# Reshaping an antibody interface with subtilisin inhibitor 1

The target was subtilisin inhibitor 1, a protease inhibitor from the Pooideae grasses, and the binder was an antibody Fv with a heavy and a light variable domain.

Target sequence: MSGVDAPGRWAWPELVGVSASLAVPKIKQDRPDVGVQVIPDGTPVPPDFNAERVRVFYDSLQPGAIVTQIPKVG

Starting design: VH: EVQLVESGGGVVQPGRSLRLSCAASGFTFSSHIMHWVRQAPGKGLEWVAVILRGDNNTYYADSVKGRFTISRDNSKSTLYLQMNNLRAEDTAVYYCARLDTSVDPRRMSVRKYLDYWGQGTLVTVSS VL: QSVLTQPPSVSAAPGQKVTISCSGSSSNFAKLSISWYQQLPGTAPKLLIYDNSKRPSGIPDRFSGSKSGTSATLGITGLQTGDEADYYCGTLLHGFRSYVFGGGTKLTVL

The two are predicted to dock like this:
């Protein structure tokens, strides 16, 4: 699709060190078409790719749910 | 061109309060995690406190928890450390330091080190 | 408290090689990203090595870092008298909630 097929935002490096409660709304604002999965860091996940998914890994060992890895499409 | 400049150190009596400032320039201050680190005379580096970005969660070393408060004013690009109920063992040079969280694009991973430090401000707690 | 242990001092002659160790007793040491900081007398610490082995721009390649399961090592070759300093290893702990330093190692160039 010419002119309307430009890929949207696909990574949010600025959200590392931010709470998941702020990170998830920002991702949905930027990409309303993706589903967001919020996952405790260290949880095994399938190595597959999904263009309509963003995984948000967070520190589950402390309150605050701080994002630990760069959220990205995949 | 990144600069961190601490101020507010001095000589105070035990039990008193002091507020340190760290003026930041040359980078987008609000997008960075910031730390305070101290060094008592002749001793090693001791981590004191961190303030995160976004909702500005704060965390402290056990030795200062309940007495010190880290804060930031992003509109002034300034980091603060409020130090209450000072003790002789708080005597140290206090540094502000920036945590680099930039991306390594080859690994799509975040760098995690204290890449810029101020020159420090001396706090002396004595009677 | 500190999980990083360094020797208190090391020494070597100009032109020689020296290594400074940084040991951890935690089972998680292998997952840590170790940085090294140089503190010249009377100055603030300066980043020397990051991510176990990488040099920031402007750090000469005679400074090197490595890490194995329970130990990290800073290597310095071609020692110069200007390398006399305190050297600290450090790592981020508990996600982004704390930072820890080793006790520091004084390097004397004899």
């Amino acid at each position: 699709m010419s002119g309307v097929d430009a890929p949207g935002r696909w990574a949010w490096p600025e959200l590392v060190g931010v709470s998941a409660s702020l990170a998830v709304p920002k991702i949905k604002q930027d990409r309303p078409d993706v589903g967001v999965q919020v996952i405790p860091d260290g949880t095994p996940v399938p190595p597959d790719f999904n263009a309509e998914r963003v995984r948000v890994f967070y520190d589950s060992l402390q309150p605050g749910a701080i994002v630990t890895q760069i959220p990205k499409v995949g | 061109e990144v600069q961190l400049v601490e101020s507010g150190g001095g000589v105070v009596q035990p039990g008193r309060s002091l507020r340190l400032s760290c003026a930041a320039s040359g980078f987008t201050f609000s997008s960075h995690i910031m730390h305070w680190v101290r060094q008592a005379p002749g001793k090693g580096l001791e981590w004191v406190a961190v303030i995160l970005r976004g909702d500005n969660n704060t965390y402290y070393a056990d030795s200062v928890k309940g007495r010190f408060t880290i804060s930031r004013d992003n509109s002034k690009s300034t980091l603060y450390l409020q130090m209450n109920n000072l003790r002789a063992e708080d005597t140290a040079v206090y540094y502000c330091a920036r945590l680099d969280t930039s991306v390594d694009p080859r690994r799509m991973s975040v760098r995690k080190y204290l890449d810029y430090w101020g020159q420090g401000t001396l706090v002396t707690v004595s009677s | 408290q500190s999980v990083l242990t360094q020797p208190p001092s090391v020494s070597a002659a100009p032109g020689q090689k020296v290594t400074i160790s940084c040991s951890g007793s935690s089972s998680n040491f292998a997952k840590l990203s170790i940085s090294w900081y140089q503190q010249l007398p009377g100055t603030a610490p300066k980043l020397l090595i990051y991510d176990n082995s990488k040099r920031p721009s402007g750090i000469p390649d005679r400074f090197s870092g490595s890490k194995s399961g329970t130990s990290a090592t800073l290597g310095i070759t071609g020692l110069q008298t200007g390398d006399e300093a305190d050297y600290y290893c450090g790592t981020l702990l508990h996600g982004f909630r704390s930072y820890v330093f080793g006790g520091g190692t004084k390097l004397t160039v004899l």

All structures and binding outcomes described here were computational estimates, and none was measured. Residues are numbered sequentially along each chain, not by an antibody scheme.

The site on the target combined helical residues P13 to L15 and L22 with loop residues W10, A11, V16 to S19 and much of the stretch from D59 to K72. In the starting design, CDR-H2 lay against target P13, E14, V16, S19, L22 and I66. CDR-H3 covered a nonpolar patch formed by target W10, P13, V16 and I70, while CDR-L3 met target V16, D59, Q62 and T68. Each mutant was built on the running best and compared with it.

## CDR-H2 and CDR-L3 around the target's loops

The first mutant combined heavy N57R with light H94R and was expected to be a much stronger binder than the starting design. Heavy N57 had rested on target I66, whereas the longer arginine lay against S19 and G64, spanning separate stretches of the target chain. Light H94 had only grazed target D59, but R94 packed against target Q62 and hydrogen-bonded to it.

Elsewhere, light R97 gained a hydrogen bond to the backbone of target P63, and heavy V103 lost touch with target I70. The reach and polar tips of the new arginines probably suited these loops, although this mutant could not separate their contributions. Both mutations were carried forward.

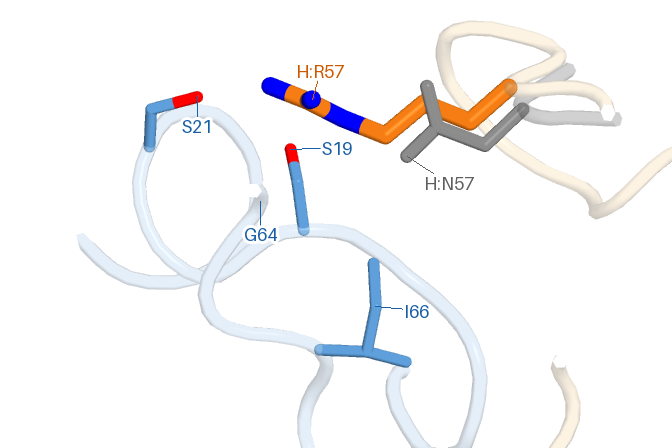
Heavy N57R is shown with the old side chain in gray, the new one in orange, and target S19, S21, G64 and I66 in blue. Each close-up shows one of several predicted models, with close polar atoms joined by dashes; only those that persist from model to model count as bonds in the text.

Pairing heavy R53N with light R97Y gave what was expected to be a much weaker binder. Heavy R53 had packed against target E14 and donated hydrogen bonds to the backbone of target P13, E14 and V16. Light R97 had formed a salt bridge with target D59, bonded to the P63 backbone and leaned on Q62 and I66.

The mutant could not be placed reliably on the target, so its contacts were unknown. Asparagine lacks arginine's reach and tyrosine lacks its charge, so either mutation could have been responsible. Neither was kept.

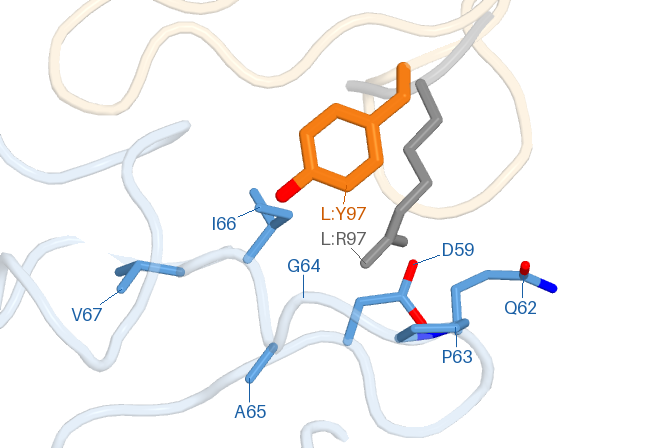
Light R97Y is overlaid on the earlier design's pose, beside target D59 and Q62 to V67.

Heavy G54S was expected to weaken binding greatly and was set aside. The glycine had made only glancing contact with target V18 and L22, and no dependable complex emerged for the serine, so the contacts did not explain the result. Glycine fits tight spaces and unusual backbone turns, and even a small side chain may have disturbed the loop next to heavy R53.

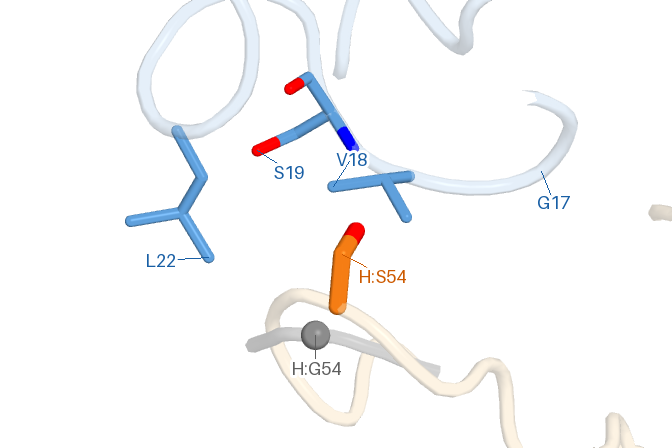
Heavy G54S is laid onto the earlier design's pose, near target G17, V18, S19 and L22.

With heavy R57T, the design was predicted to be a far weaker binder. The arginine had touched target S19 and G64, while the short, branched threonine found no consistent partner. Heavy V103 regained target I70, but this did not compensate. Because position 57 changed alone, the result suggested that arginine's reach or charge mattered there, and R57 stayed.

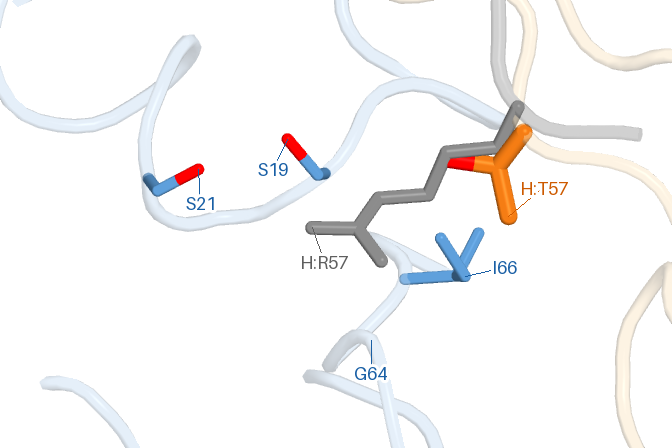
Heavy R57T is shown with target S19, S21, G64 and I66.

## CDR-H2 and CDR-H3 beside the target's helices

Heavy R53I and heavy D55A together were expected to make a much weaker binder. In the running best, heavy D55 hydrogen-bonded to target S19 and rested against L22, while heavy R53 held the target backbone nearby. Isoleucine and alanine side chains cannot form hydrogen bonds, which may be why no trustworthy binding arrangement was found. The loss could not be apportioned between them, and both were dropped.

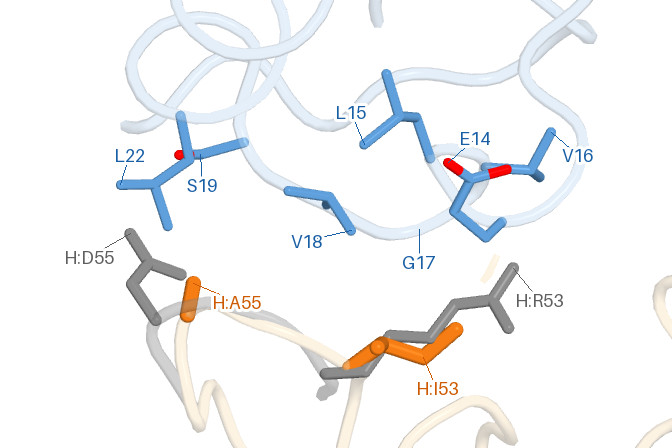
Heavy R53I and heavy D55A are shown with target E14 to S19 and L22.

A mutant carrying heavy R53L and heavy V103W was also expected to bind far more weakly. Heavy V103 had sat against target P13, one of the residues whose backbone heavy R53 bonded to. The mutant's position on the target was uncertain. Leucine could not supply those bonds, and tryptophan may have been too bulky for the valine's place, though it was never tested alone. The running best was unchanged.

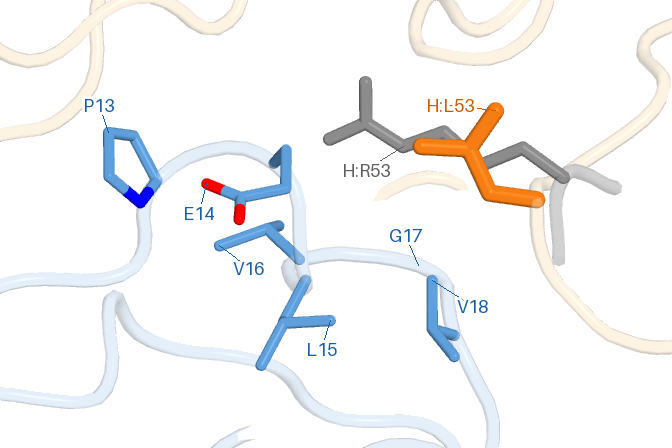
Heavy R53L is shown against target P13 to V18.

## CDR-H3 at target W10 and CDR-L3 at target D59

Heavy M108F was expected to be a stronger binder. Methionine had lain against target W10 and I70, and phenylalanine kept those contacts while extending to target A11 and K72. Heavy V103 also recovered its contact with target I70. A broad, rigid aromatic ring probably covered this patch better than a flexible chain did, and even lysine offers a ring some nonpolar surface along its stem. F108 joined the running best.

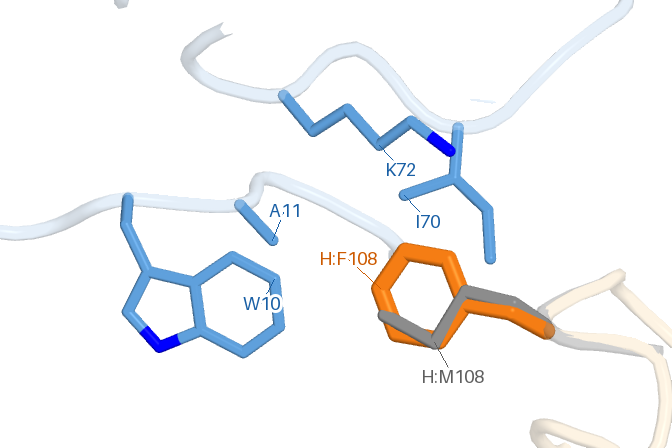
Heavy M108F is shown among target W10, A11, I70 and K72.

Light G95S raised the predicted binding strength further and was carried forward. Glycine had scarcely reached target D59, whereas serine packed against it and formed a hydrogen bond. A hydroxyl is a good donor for a carboxylate, and there appeared to be room for one. The same substitution had fared badly at heavy position 54, so the value of replacing a glycine depended on its surroundings.

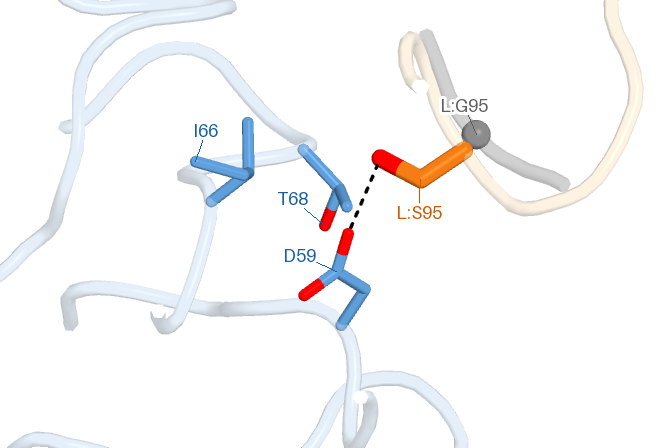
Light G95S is shown with target D59, I66 and T68.

## The target's W10 to V18 stretch and its neighbors

Heavy R53I, now made alone, was expected to be a much weaker binder and was not retained. Isoleucine settled against target V18, giving up the hydrogen bonds to the backbone of P13, E14 and V16 as well as the packing on E14. Heavy R57 also slipped away from target S19. A new nonpolar contact seemed a poor exchange for donors that satisfied the target's backbone carbonyls.

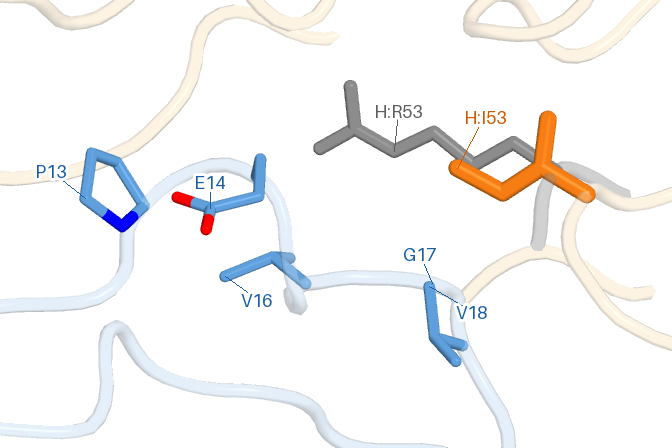
Heavy R53I is shown with target P13, E14, V16, G17 and V18.

Combining heavy F108P with light R94K produced a far weaker predicted binder. Heavy F108 had covered target W10, A11, I70 and K72, and light R94 had by this stage shifted onto target L61. No reliable complex was obtained for the mutant. Proline offers less surface than phenylalanine and constrains the backbone, while lysine keeps arginine's charge but not its flat guanidinium group. Either could have mattered, and both were discarded.

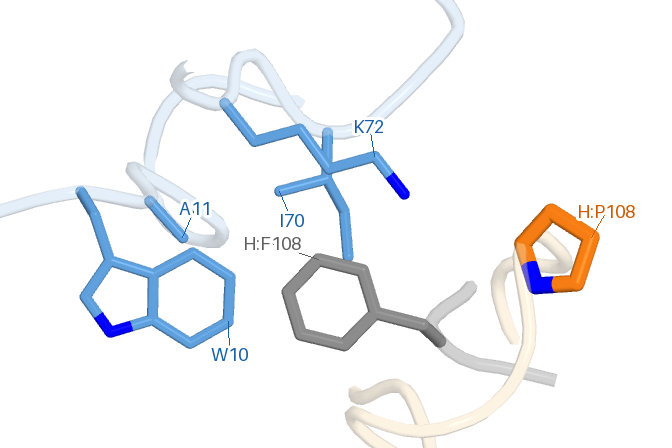
Heavy F108P is shown beside target W10, A11, I70 and K72.

Heavy R53A was expected to bind much more weakly, leaving the running best as it was. A methyl group could not replace arginine's bonds to the target backbone, and the mutant had no well-defined placement. Since alanine is unlikely to crowd anything, the result pointed to the loss of arginine's interactions more than to a clash.

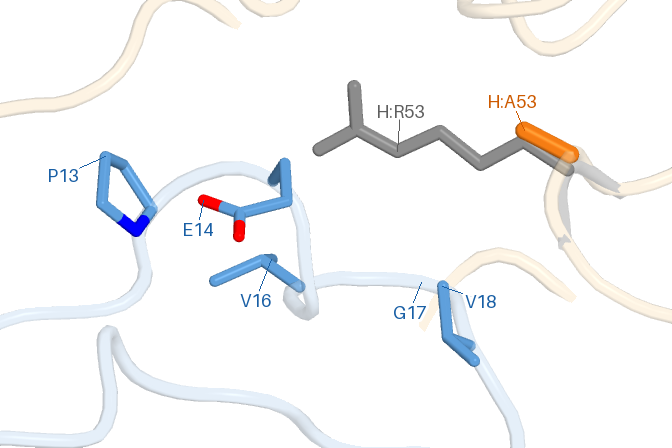
Heavy R53A is superimposed on the earlier design's pose, with target P13, E14 and V16 to V18.

For heavy L52I with heavy R53S, the expectation was again a much weaker binder, and neither mutation was kept. Heavy L52 had packed against target I66, but the mutant's pose was too uncertain to show whether isoleucine did so. Serine can donate a hydrogen bond, yet was probably too short to reach the backbone that arginine had held. The effect of L52I alone remained unknown.

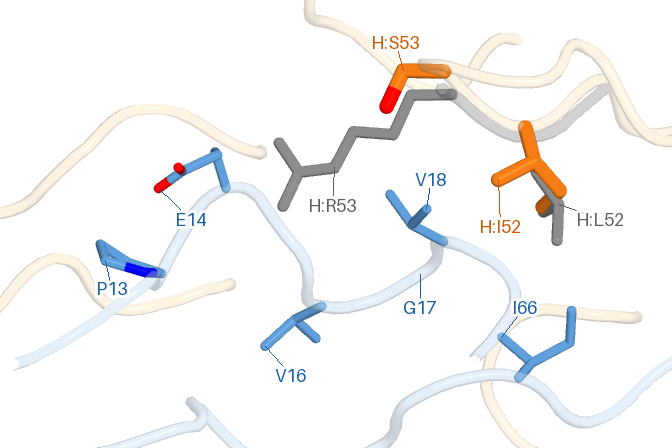
Heavy R53S and heavy L52I are laid onto the earlier design's pose, with target P13, E14, V16 to V18 and I66.

Heavy R53P was predicted to weaken binding sharply. Proline lay against target G17 and V18 without arginine's hydrogen bonds, and the changes spread across the interface. Heavy D55 lost its bond to target S19, heavy R57 left that same residue, and heavy F108 lost target A11. New contacts from heavy S31 to target E14 and from light R97 to target I66 apparently did not make up the difference, and the mutation was rejected.

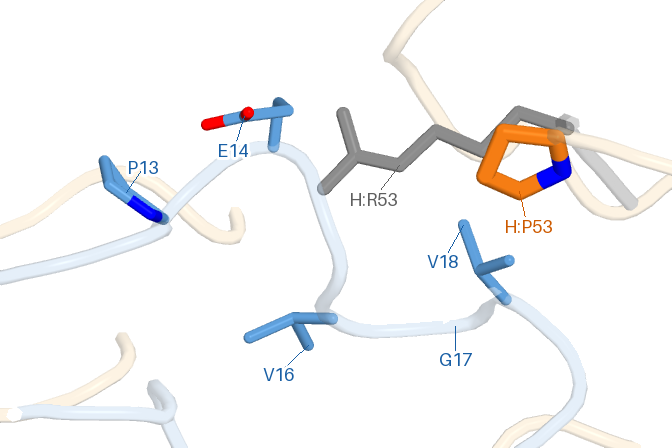
Heavy R53P is shown near target P13, E14, V16, G17 and V18.

Heavy R53D likewise gave what was expected to be a far weaker binder, so arginine remained. The mutant could not be positioned with confidence. Aspartate is short and negatively charged, and would plausibly be unwelcome beside both the backbone carbonyls and the acidic target E14 that arginine had contacted.

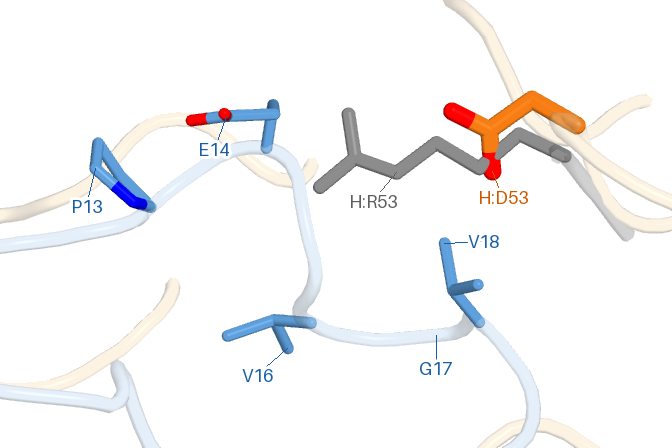
Heavy R53D is overlaid on the earlier design's pose, beside target P13, E14 and V16 to V18.

## CDR-H2 at target P63

Heavy Y59F was expected to be a stronger binder and became the running best. Tyrosine had packed against target P63 and hydrogen-bonded to its backbone, whereas phenylalanine made no lasting target contact. Heavy R57 then bonded to the P63 backbone and gave up its contact with target S19. Removing the hydroxyl may have freed that carbonyl for a charged donor, which would mean the benefit came through a neighbor.

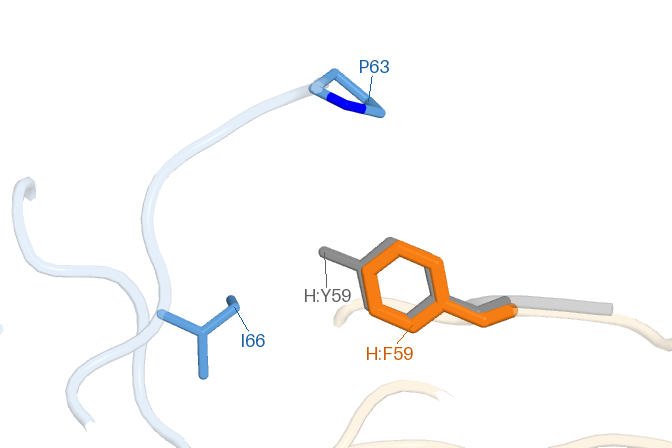
Heavy Y59F is shown with target P63 and I66.

## The whole interface

The best design overall carried heavy N57R, Y59F and M108F together with light H94R and G95S. It was expected to be a much stronger binder than the starting design, and its interface was predicted with confidence.

Final design: VH: EVQLVESGGGVVQPGRSLRLSCAASGFTFSSHIMHWVRQAPGKGLEWVAVILRGDNRTFYADSVKGRFTISRDNSKSTLYLQMNNLRAEDTAVYYCARLDTSVDPRRFSVRKYLDYWGQGTLVTVSS VL: QSVLTQPPSVSAAPGQKVTISCSGSSSNFAKLSISWYQQLPGTAPKLLIYDNSKRPSGIPDRFSGSKSGTSATLGITGLQTGDEADYYCGTLLRSFRSYVFGGGTKLTVL

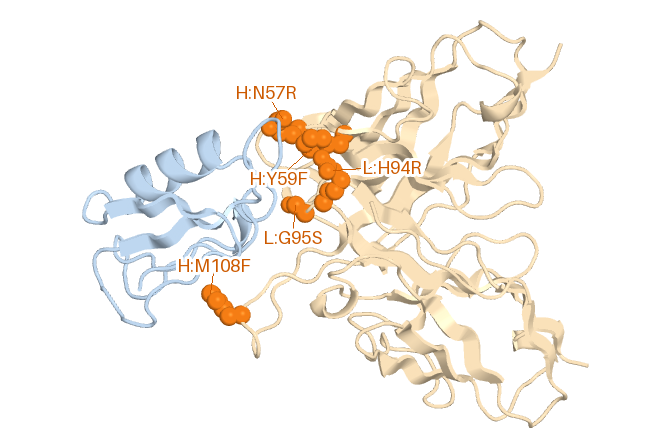
The final complex is shown with the target in pale blue, the binder in pale orange, and side chains that differ from the start as orange spheres.

The predictions most consistently favored arginine at heavy 53, donating hydrogen bonds to the backbone of target P13, E14 and V16. Nearby, they favored glycine at heavy 54 and arginine at heavy 57, with phenylalanine at heavy 59 apparently leaving target P63 free for that arginine. They also favored an aromatic ring at heavy 108 over target W10 and I70, and a small hydroxyl donor at light 95 facing target D59.

Other contacts belonged to the favored design but were not tested singly. Heavy L52, V103 and V110 and light F96 supplied nonpolar packing, heavy D55 bonded to target S19, light R94 rested on target L61, and light R97 paired with target D59.

The predictions argued against replacing heavy R53 with nonpolar, shorter polar or acidic residues, adding a serine side chain at heavy 54, or shortening heavy 57 to threonine. Overall, they favored long, positively charged donors reaching the target's backbone, alongside close packing on its nonpolar patch.